Designing a nanobody against a lecithin retinol acyltransferase-like protein

The target is the lecithin retinol acyltransferase-like protein of Branchiostoma floridae.

Target sequence: MDPSDVRRNNEDAVAECEKGDLIEFPRKKFGGSVSHWAAYVGRGRVIHFTGENKMSAKIQEDRFWDVVGDSVAIINNYLDGEKDVPPREKIVENARSKLGTTGYDAARNNCEHFATWCRYGVKWSQQVC

Starting nanobody, numbered sequentially rather than by an antibody scheme: QVQLVESGGSLVQPGGSLRLSCAASGRTNYLRVMGWFRQAPGKEREFVAAIALRGDTTNYADSAKGRFTLSRDNTKNTVYLQMNSLKPDDTAVYYCAAKLHTKYVLEADRYLYWGQGTQVTVSS

Predicted starting complex, target first:
């Protein structure tokens, strides 16, 4: 896949994204089978559970372009048909309420759990890490 | 992560019909638009038709309106281009393409996944 095509896809992702959307970043290192997840909070920024390692991981706000890397960004609200969705500003409020929270429960919480909790109020993950 | 495979390209007489198919496999749940582009010898790749995978909204190039119909099956993994009243000017390689976002459906550089192409030849 041409890097410029990935870049254009990601420009369209951030332009189409709305507050409270969940963004999936499939990581090529694992054949795309393991993804990073974030909640979009507007103005090109996301809130997500991330860190260099399990001991340093925390919930923080970062720019979309610093998070996406070489991934193809996917707007992925996959539980919208199954779970209630609060107003978009409430989703952002949920995400902001957890800023600075550390990863003491990293074994029970991952980036997808945080993202789904922000939007749906439940911690859910399709991936086993 | 997504593969697109076209089929159905053939030699056909002017006025004839063909049905092209594009089967998508892999992580297809997140596709938002599938479409068709074509490239004739010595010409640039041009938009033919696209369908939104939510709500089934279609867009057609002027050259396709009234003659071509884009549809998909209930599984959302396969799209069809029914081409009627074919003309020699329709001779081209037809490419299936897919994208993850709903804007800029006419612009080829906004489509992330592409098939290998299928040849359509309209000639006596």
């Amino acid at each position: 896949m041409d890097p410029s095509d990935v870049r254009r896809n990601n420009e369209d992702a951030v332009a189409e994204c709305e507050k409270g959307d969940l963004i999936e970043f499939p990581r090529k290192k694992f054949g795309g089978s393991v993804s990073h997840w974030a909640a979009y909070v507007g103005r090109g920024r996301v809130i997500h559970f991330t860190g260099e390692n399990k001991m340093s991981a925390k919930i923080q706000e970062d720019r979309f372009w610093d998070v996406v890397g070489d991934s193809v960004a996917i707007i992925n609200n996959y539980l919208d048909g199954e779970k209630d969705v609060p107003p978009r500003e409430k989703i952002v409020e949920n995400a902001r309420s957890k800023l600075g929270t550390t990863g003491y429960d990293a074994a029970r919480n991952n980036c997808e759990h945080f993202a789904t909790w922000c939007r749906y109020g439940v911690k859910w993950s399709q991936q086993v890490c | 992560q997504v593969q697109l495979v076209e089929s159905g390209g053939s030699l056909v007489q002017p006025g004839g019909s063909l049905r092209l198919s594009c089967a998508a496999s892999g992580r297809t749940n997140y596709l938002r638009v599938m479409g068709w582009f074509r490239q004739a010898p010595g010409k640039e790749r041009e938009f033919v038709a696209a369908i939104a995978l939510r709500g089934d909204t279609t867009n057609y190039a002027d050259s396709a309106k009234g003659r071509f119909t884009l549809s998909r099956d209930n599984t959302k993994n396969t799209v069809y281009l029914q081409m009627n009243s074919l003309k020699p000017d329709d001779t081209a390689v037809y490419y299936c393409a897919a994208k993850l976002h709903t804007k800029y459906v006419l612009e080829a550089d906004r489509y992330l996944y592409w098939g290998q192409g299928t040849q359509v030849t309209v000639s006596s």

Every structure and binding outcome here comes from a computed prediction, not a measurement.

What happens when the binder's CDR1 takes two mutations, Arg27 to Glu and Tyr30 to His? Predicted binding is weaker, so the starting design remains the reference, the best design so far. Reversing the charge at 27 removes a salt bridge to target Glu24. His30 still rests against target Ile74 but loses tyrosine's hydrogen bond and packing with target Asn76. Either loss could be responsible.

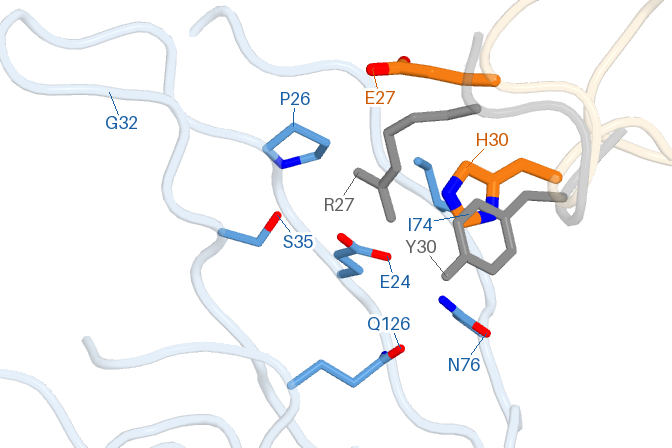
Binder Arg27 to Glu and Tyr30 to His near target Glu24, Ile74 and Asn76, with old side chains gray, new ones orange and target residues blue. Only one of the repeated predictions is pictured each time, with dashes for its possible hydrogen bonds; the text counts only contacts that most of the models share.

How does CDR3 respond to His101 to Arg with Asp109 to Asn? Predicted affinity falls sharply. In the reference, His101 hydrogen-bonds to target Asn9, and Asp109 forms a salt bridge with target Arg8. The candidate cannot be placed reliably on the target, so blaming the long arginine or the missing negative charge is conjecture.

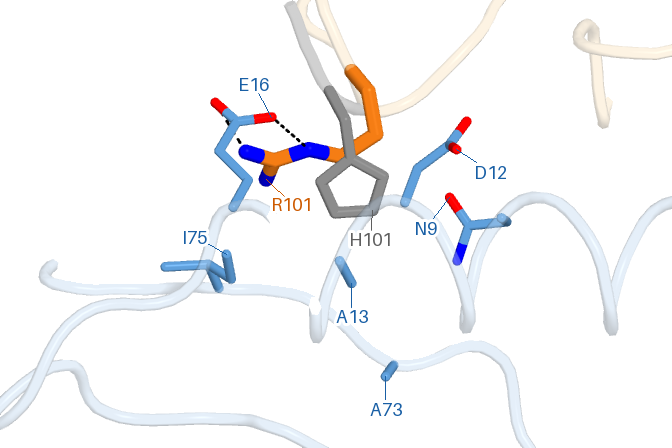
Binder His101 to Arg, with target Asn9, Asp12, Ala13 and Ile75.

Does Thr102 to Trp, also in CDR3, make a difference? Predicted binding is about the same, and threonine stays. Tryptophan keeps the backbone hydrogen bond and packing with target Glu16 but gives up the side-chain hydrogen bond. A new bond from the backbone of binder Lys103 to that glutamate may compensate.

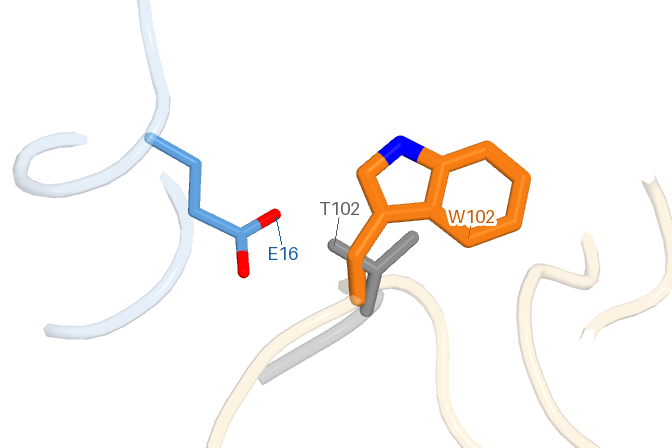
Binder Thr102 to Trp beside target Glu16.

What about His101 to Leu? Predicted affinity holds level, and the reference stands. Leucine loses the hydrogen bonds to target Asn9 but touches the same residues, plus target Glu16. Packing seems able to stand in for those bonds.

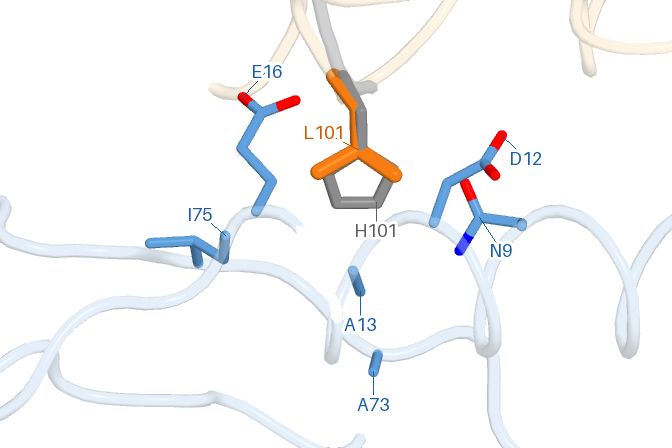
Binder His101 to Leu among target Asn9, Asp12, Ala13, Glu16 and Ile75.

What does Tyr104 to Asn do in CDR3? Predicted binding is stronger, and this candidate becomes the reference. Tyrosine only grazes target Asp12, whereas asparagine's short amide hydrogen-bonds to it, and binder Lys99 gains a salt bridge to the same carboxylate. These gains apparently outweigh CDR1's lost contacts with target Glu24 and Asn76.

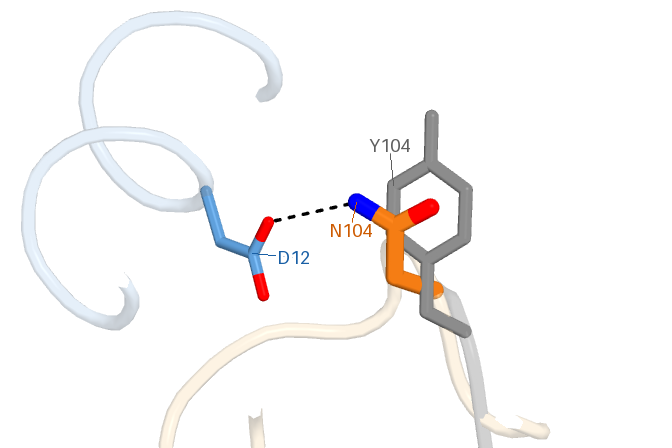
Binder Tyr104 to Asn beside target Asp12.

With Asn104 in place, how does His101 to Leu fare alongside Lys103 to Ala? Predicted affinity falls, and neither is kept. Leucine cannot make histidine's hydrogen bonds to target Asn9 and the Ala73 backbone, while alanine loses most of lysine's contact with target Asp12, Ala15 and Glu16. Leucine's earlier neutrality casts suspicion on alanine, though the reference has since changed.

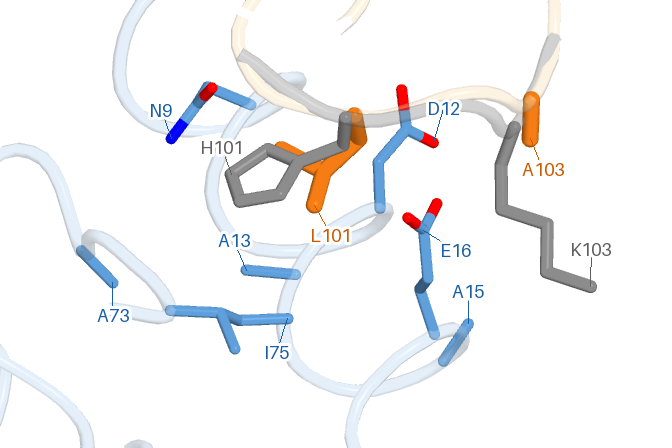
Binder His101 to Leu and Lys103 to Ala, with target Asn9, Asp12, Ala15 and Glu16.

And if the mutation is His101 to Thr? Predicted affinity rises, making this the new reference. Threonine touches less of the target, only Asp12 and Ala13, while binder Arg27 regains its salt bridge to target Glu24. Other contacts are lost, so the gain has no clear explanation, but a compact polar residue may fit more easily against the target helix.

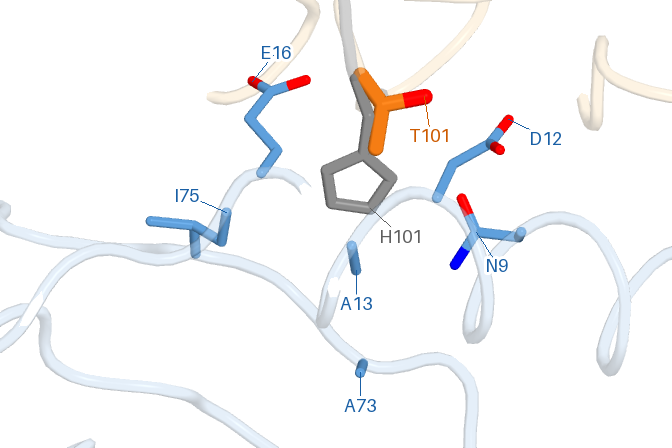
Binder His101 to Thr, with target Asn9, Asp12, Ala13 and Ile75.

What comes of pairing Arg32 to Lys in CDR1 with Lys103 to Ile in CDR3? Predicted binding is stronger, and both enter the reference. Lys32 hydrogen-bonds to the backbone of target Ile75, a residue arginine hardly reached. Ile103 turns glancing contact into packing against target Asp12 and Glu16, with a backbone hydrogen bond to the latter, perhaps because its branched side chain steadies the loop. Binder Tyr30 also gains contacts with target Glu24 and Pro26. This candidate alone cannot divide the credit.

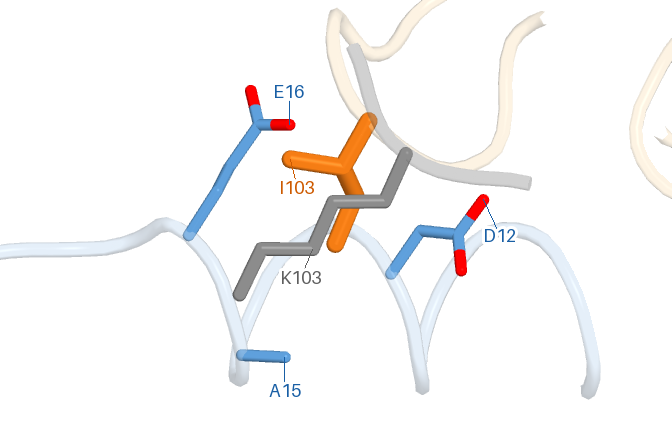
Binder Lys103 to Ile, with target Asp12, Ala15 and Glu16.

What does a positive charge do in the binder mutation Thr102 to Lys? Predicted affinity is essentially unchanged, so threonine remains. Lysine lies against target Glu16 without forming a salt bridge. The backbone hydrogen bond survives, as it did with tryptophan, suggesting that the main chain matters most here.

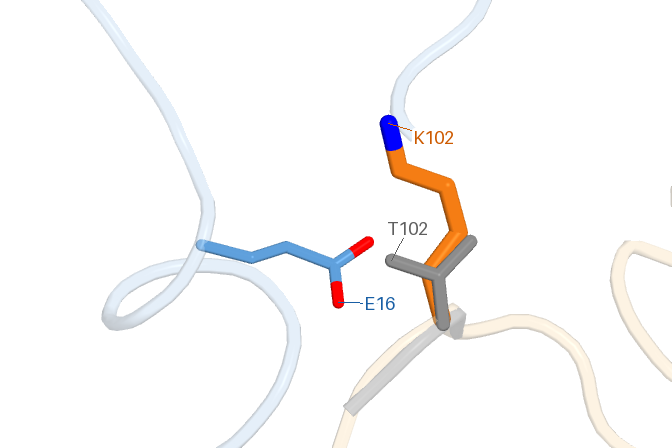
Binder Thr102 to Lys beside target Glu16.

Do Leu31 to Pro in CDR1 and Thr57 to Asp in CDR2 shift anything? Predicted binding stays much the same, and neither is adopted. Neither position holds a lasting contact with the target before or after, which probably explains the tolerance.

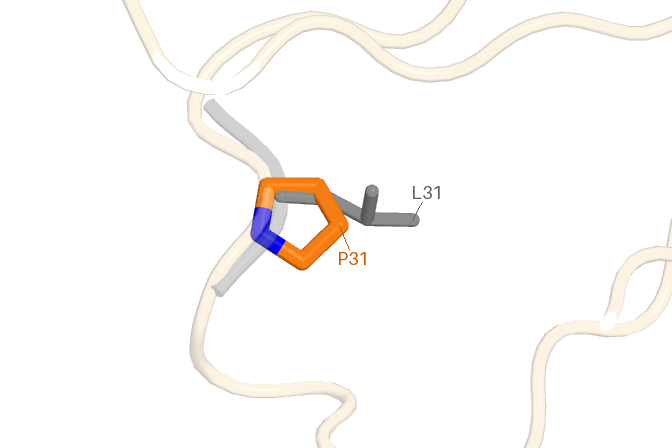
Binder Leu31 to Pro, with no target residue near enough to draw.

How does CDR1 take Lys32 to Arg with Met34 to Val? Predicted affinity hardly moves, leaving the reference in place. Arginine now makes the same hydrogen bond to the target Ile75 backbone as lysine, and position 34 stays out of the interface. This hints that Ile103 supplied most of the earlier paired gain.

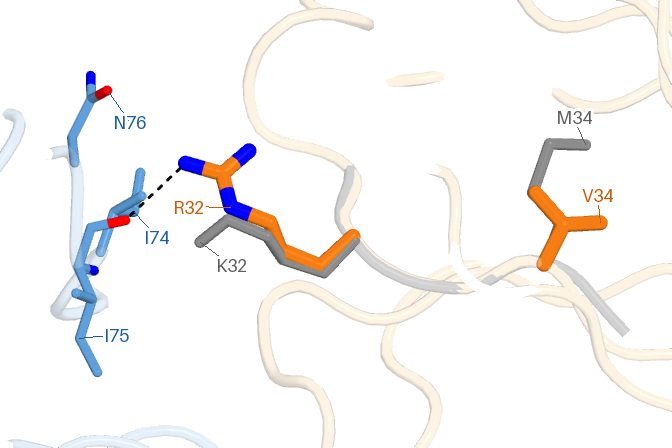
Binder Lys32 to Arg and Met34 to Val, with target Ile74, Ile75 and Asn76.

What if Lys32 to Arg comes with Val33 to Ala instead? Predicted binding is again comparable, and the reference stands. Arginine trades the backbone bond for packing on target Ile75 and a salt bridge with target Glu16, while position 33 makes no stable contact. Binder Tyr30 loses target Glu24 and Pro26, so gains and losses may cancel.

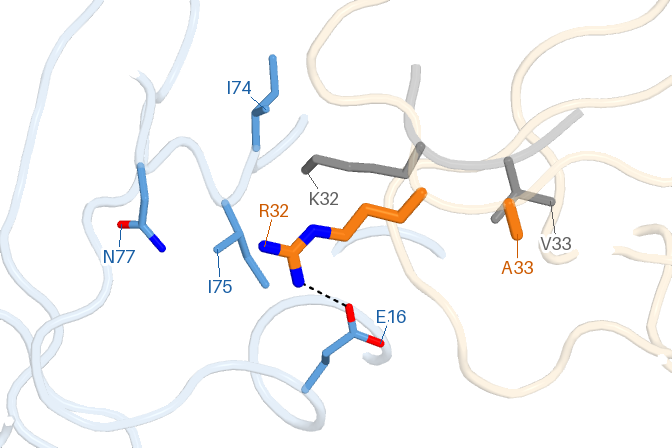
Binder Lys32 to Arg and Val33 to Ala, with target Glu16, Ile74 and Ile75.

What follows from Leu112 to Pro, late in CDR3? Predicted binding is much weaker, and leucine is retained. Leucine lies across target Met1, Asp5 and Asn9, whereas proline reaches only Met1. Proline's constrained backbone may also distort the loop, since binder Leu100 loses target Val72 and binder Thr101 loses the hydrogen bond it makes to target Asp12 in the current reference.

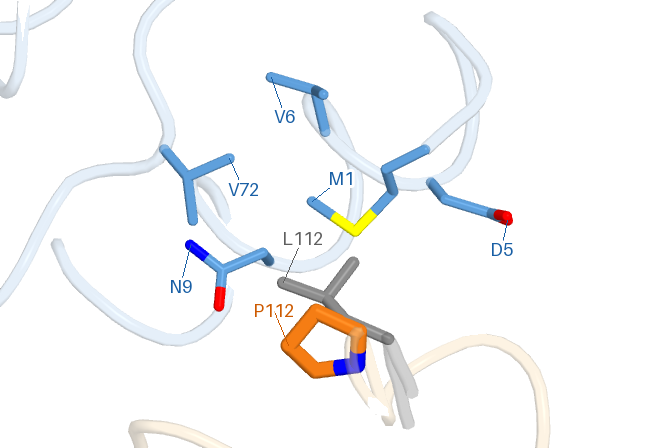
Binder Leu112 to Pro, with target Met1, Asp5, Asn9 and Val72.

How does the binder fare with Lys32 to Tyr and Thr101 to Ala? Predicted affinity falls steeply, and both are discarded. Tyrosine preserves the bond to the target Ile75 backbone, but alanine, lacking a hydroxyl, loses the bond to target Asp12 as well as contact with Ala13. Binder Tyr30 also parts from target Glu24 and Pro26. Alanine may be too small, although tyrosine's bulk could contribute.

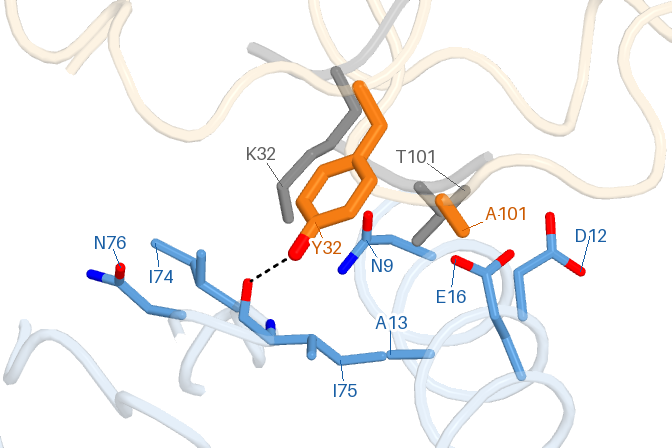
Binder Thr101 to Ala and Lys32 to Tyr, with target Asp12, Ala13 and Ile75.

What does an aromatic ring bring in Thr101 to Tyr? Predicted binding is weaker, so threonine stays. Tyrosine touches more of the target and hydrogen-bonds to its backbone at Ala73 and Ile75. Yet the bond to target Asp12 disappears, as does binder Tyr30's hold on target Glu24 and Pro26. Accommodating the ring may shift the binder at CDR1's expense.

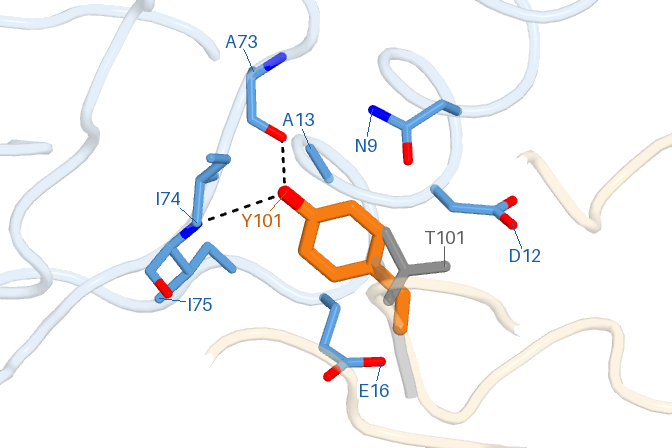
Binder Thr101 to Tyr, with target Asp12, Ala73 and Ile75.

And Thr101 to Trp? Predicted affinity falls a long way, and the mutation is dropped. Tryptophan hydrogen-bonds to target Asn9 and spreads as far as target Ile74 and Ile75, but it forfeits the same target Asp12 bond and binder Tyr30 contacts. Its greater bulk plausibly worsens the fit, however much surface it touches.

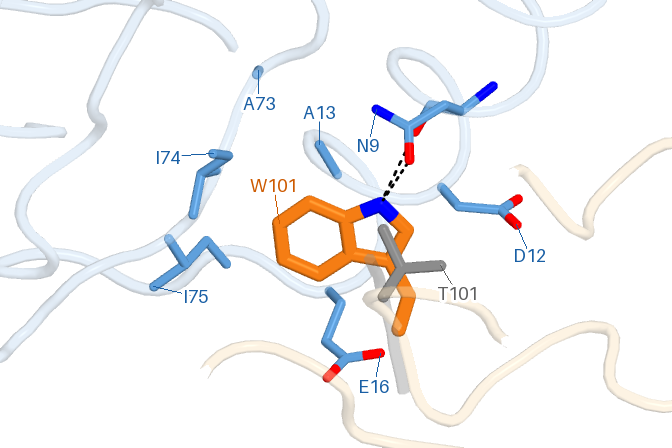
Binder Thr101 to Trp, with target Asn9, Asp12, Ile74 and Ile75.

The best design overall carries Arg32 to Lys, His101 to Thr, Lys103 to Ile and Tyr104 to Asn. Its predicted binding is far stronger than the starting nanobody's, and its interface is modelled with confidence.

Final sequence: QVQLVESGGSLVQPGGSLRLSCAASGRTNYLKVMGWFRQAPGKEREFVAAIALRGDTTNYADSAKGRFTLSRDNTKNTVYLQMNSLKPDDTAVYYCAAKLTTINVLEADRYLYWGQGTQVTVSS

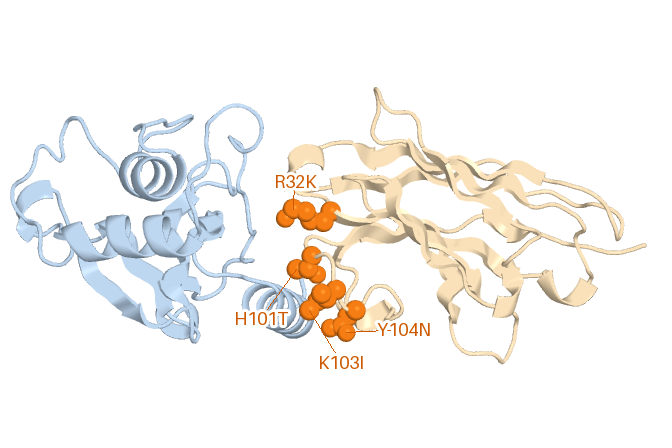
The whole final complex, with the target pale blue, the binder pale orange and side chains that differ from the start as orange spheres.

The predictions favor a binder whose CDR3 follows the target helix from Asp5 to Glu16. Target Asp12 is central, taking salt bridges from binder Lys99 and Arg110 and hydrogen bonds from the small polar Thr101 and Asn104. Target Glu16 bonds to the binder backbone at 102, where several side chains serve, and at 103, where branched isoleucine appears to suit. Binder Asp109 meets target Arg8, while the leucines at 100 and 112 supply nonpolar packing around target Asn9.

In CDR1, the predictions favor keeping Tyr30 against target Glu24, Pro26 and Ile74, with lysine or arginine at 32 near target Ile75. They argue against tyrosine or tryptophan at binder position 101 and proline at 112. Less certainly, because these mutations came in pairs, they also discourage arginine at 101, alanine at 101 or 103, tyrosine at 32, neutralizing Asp109, and combining Glu27 with His30.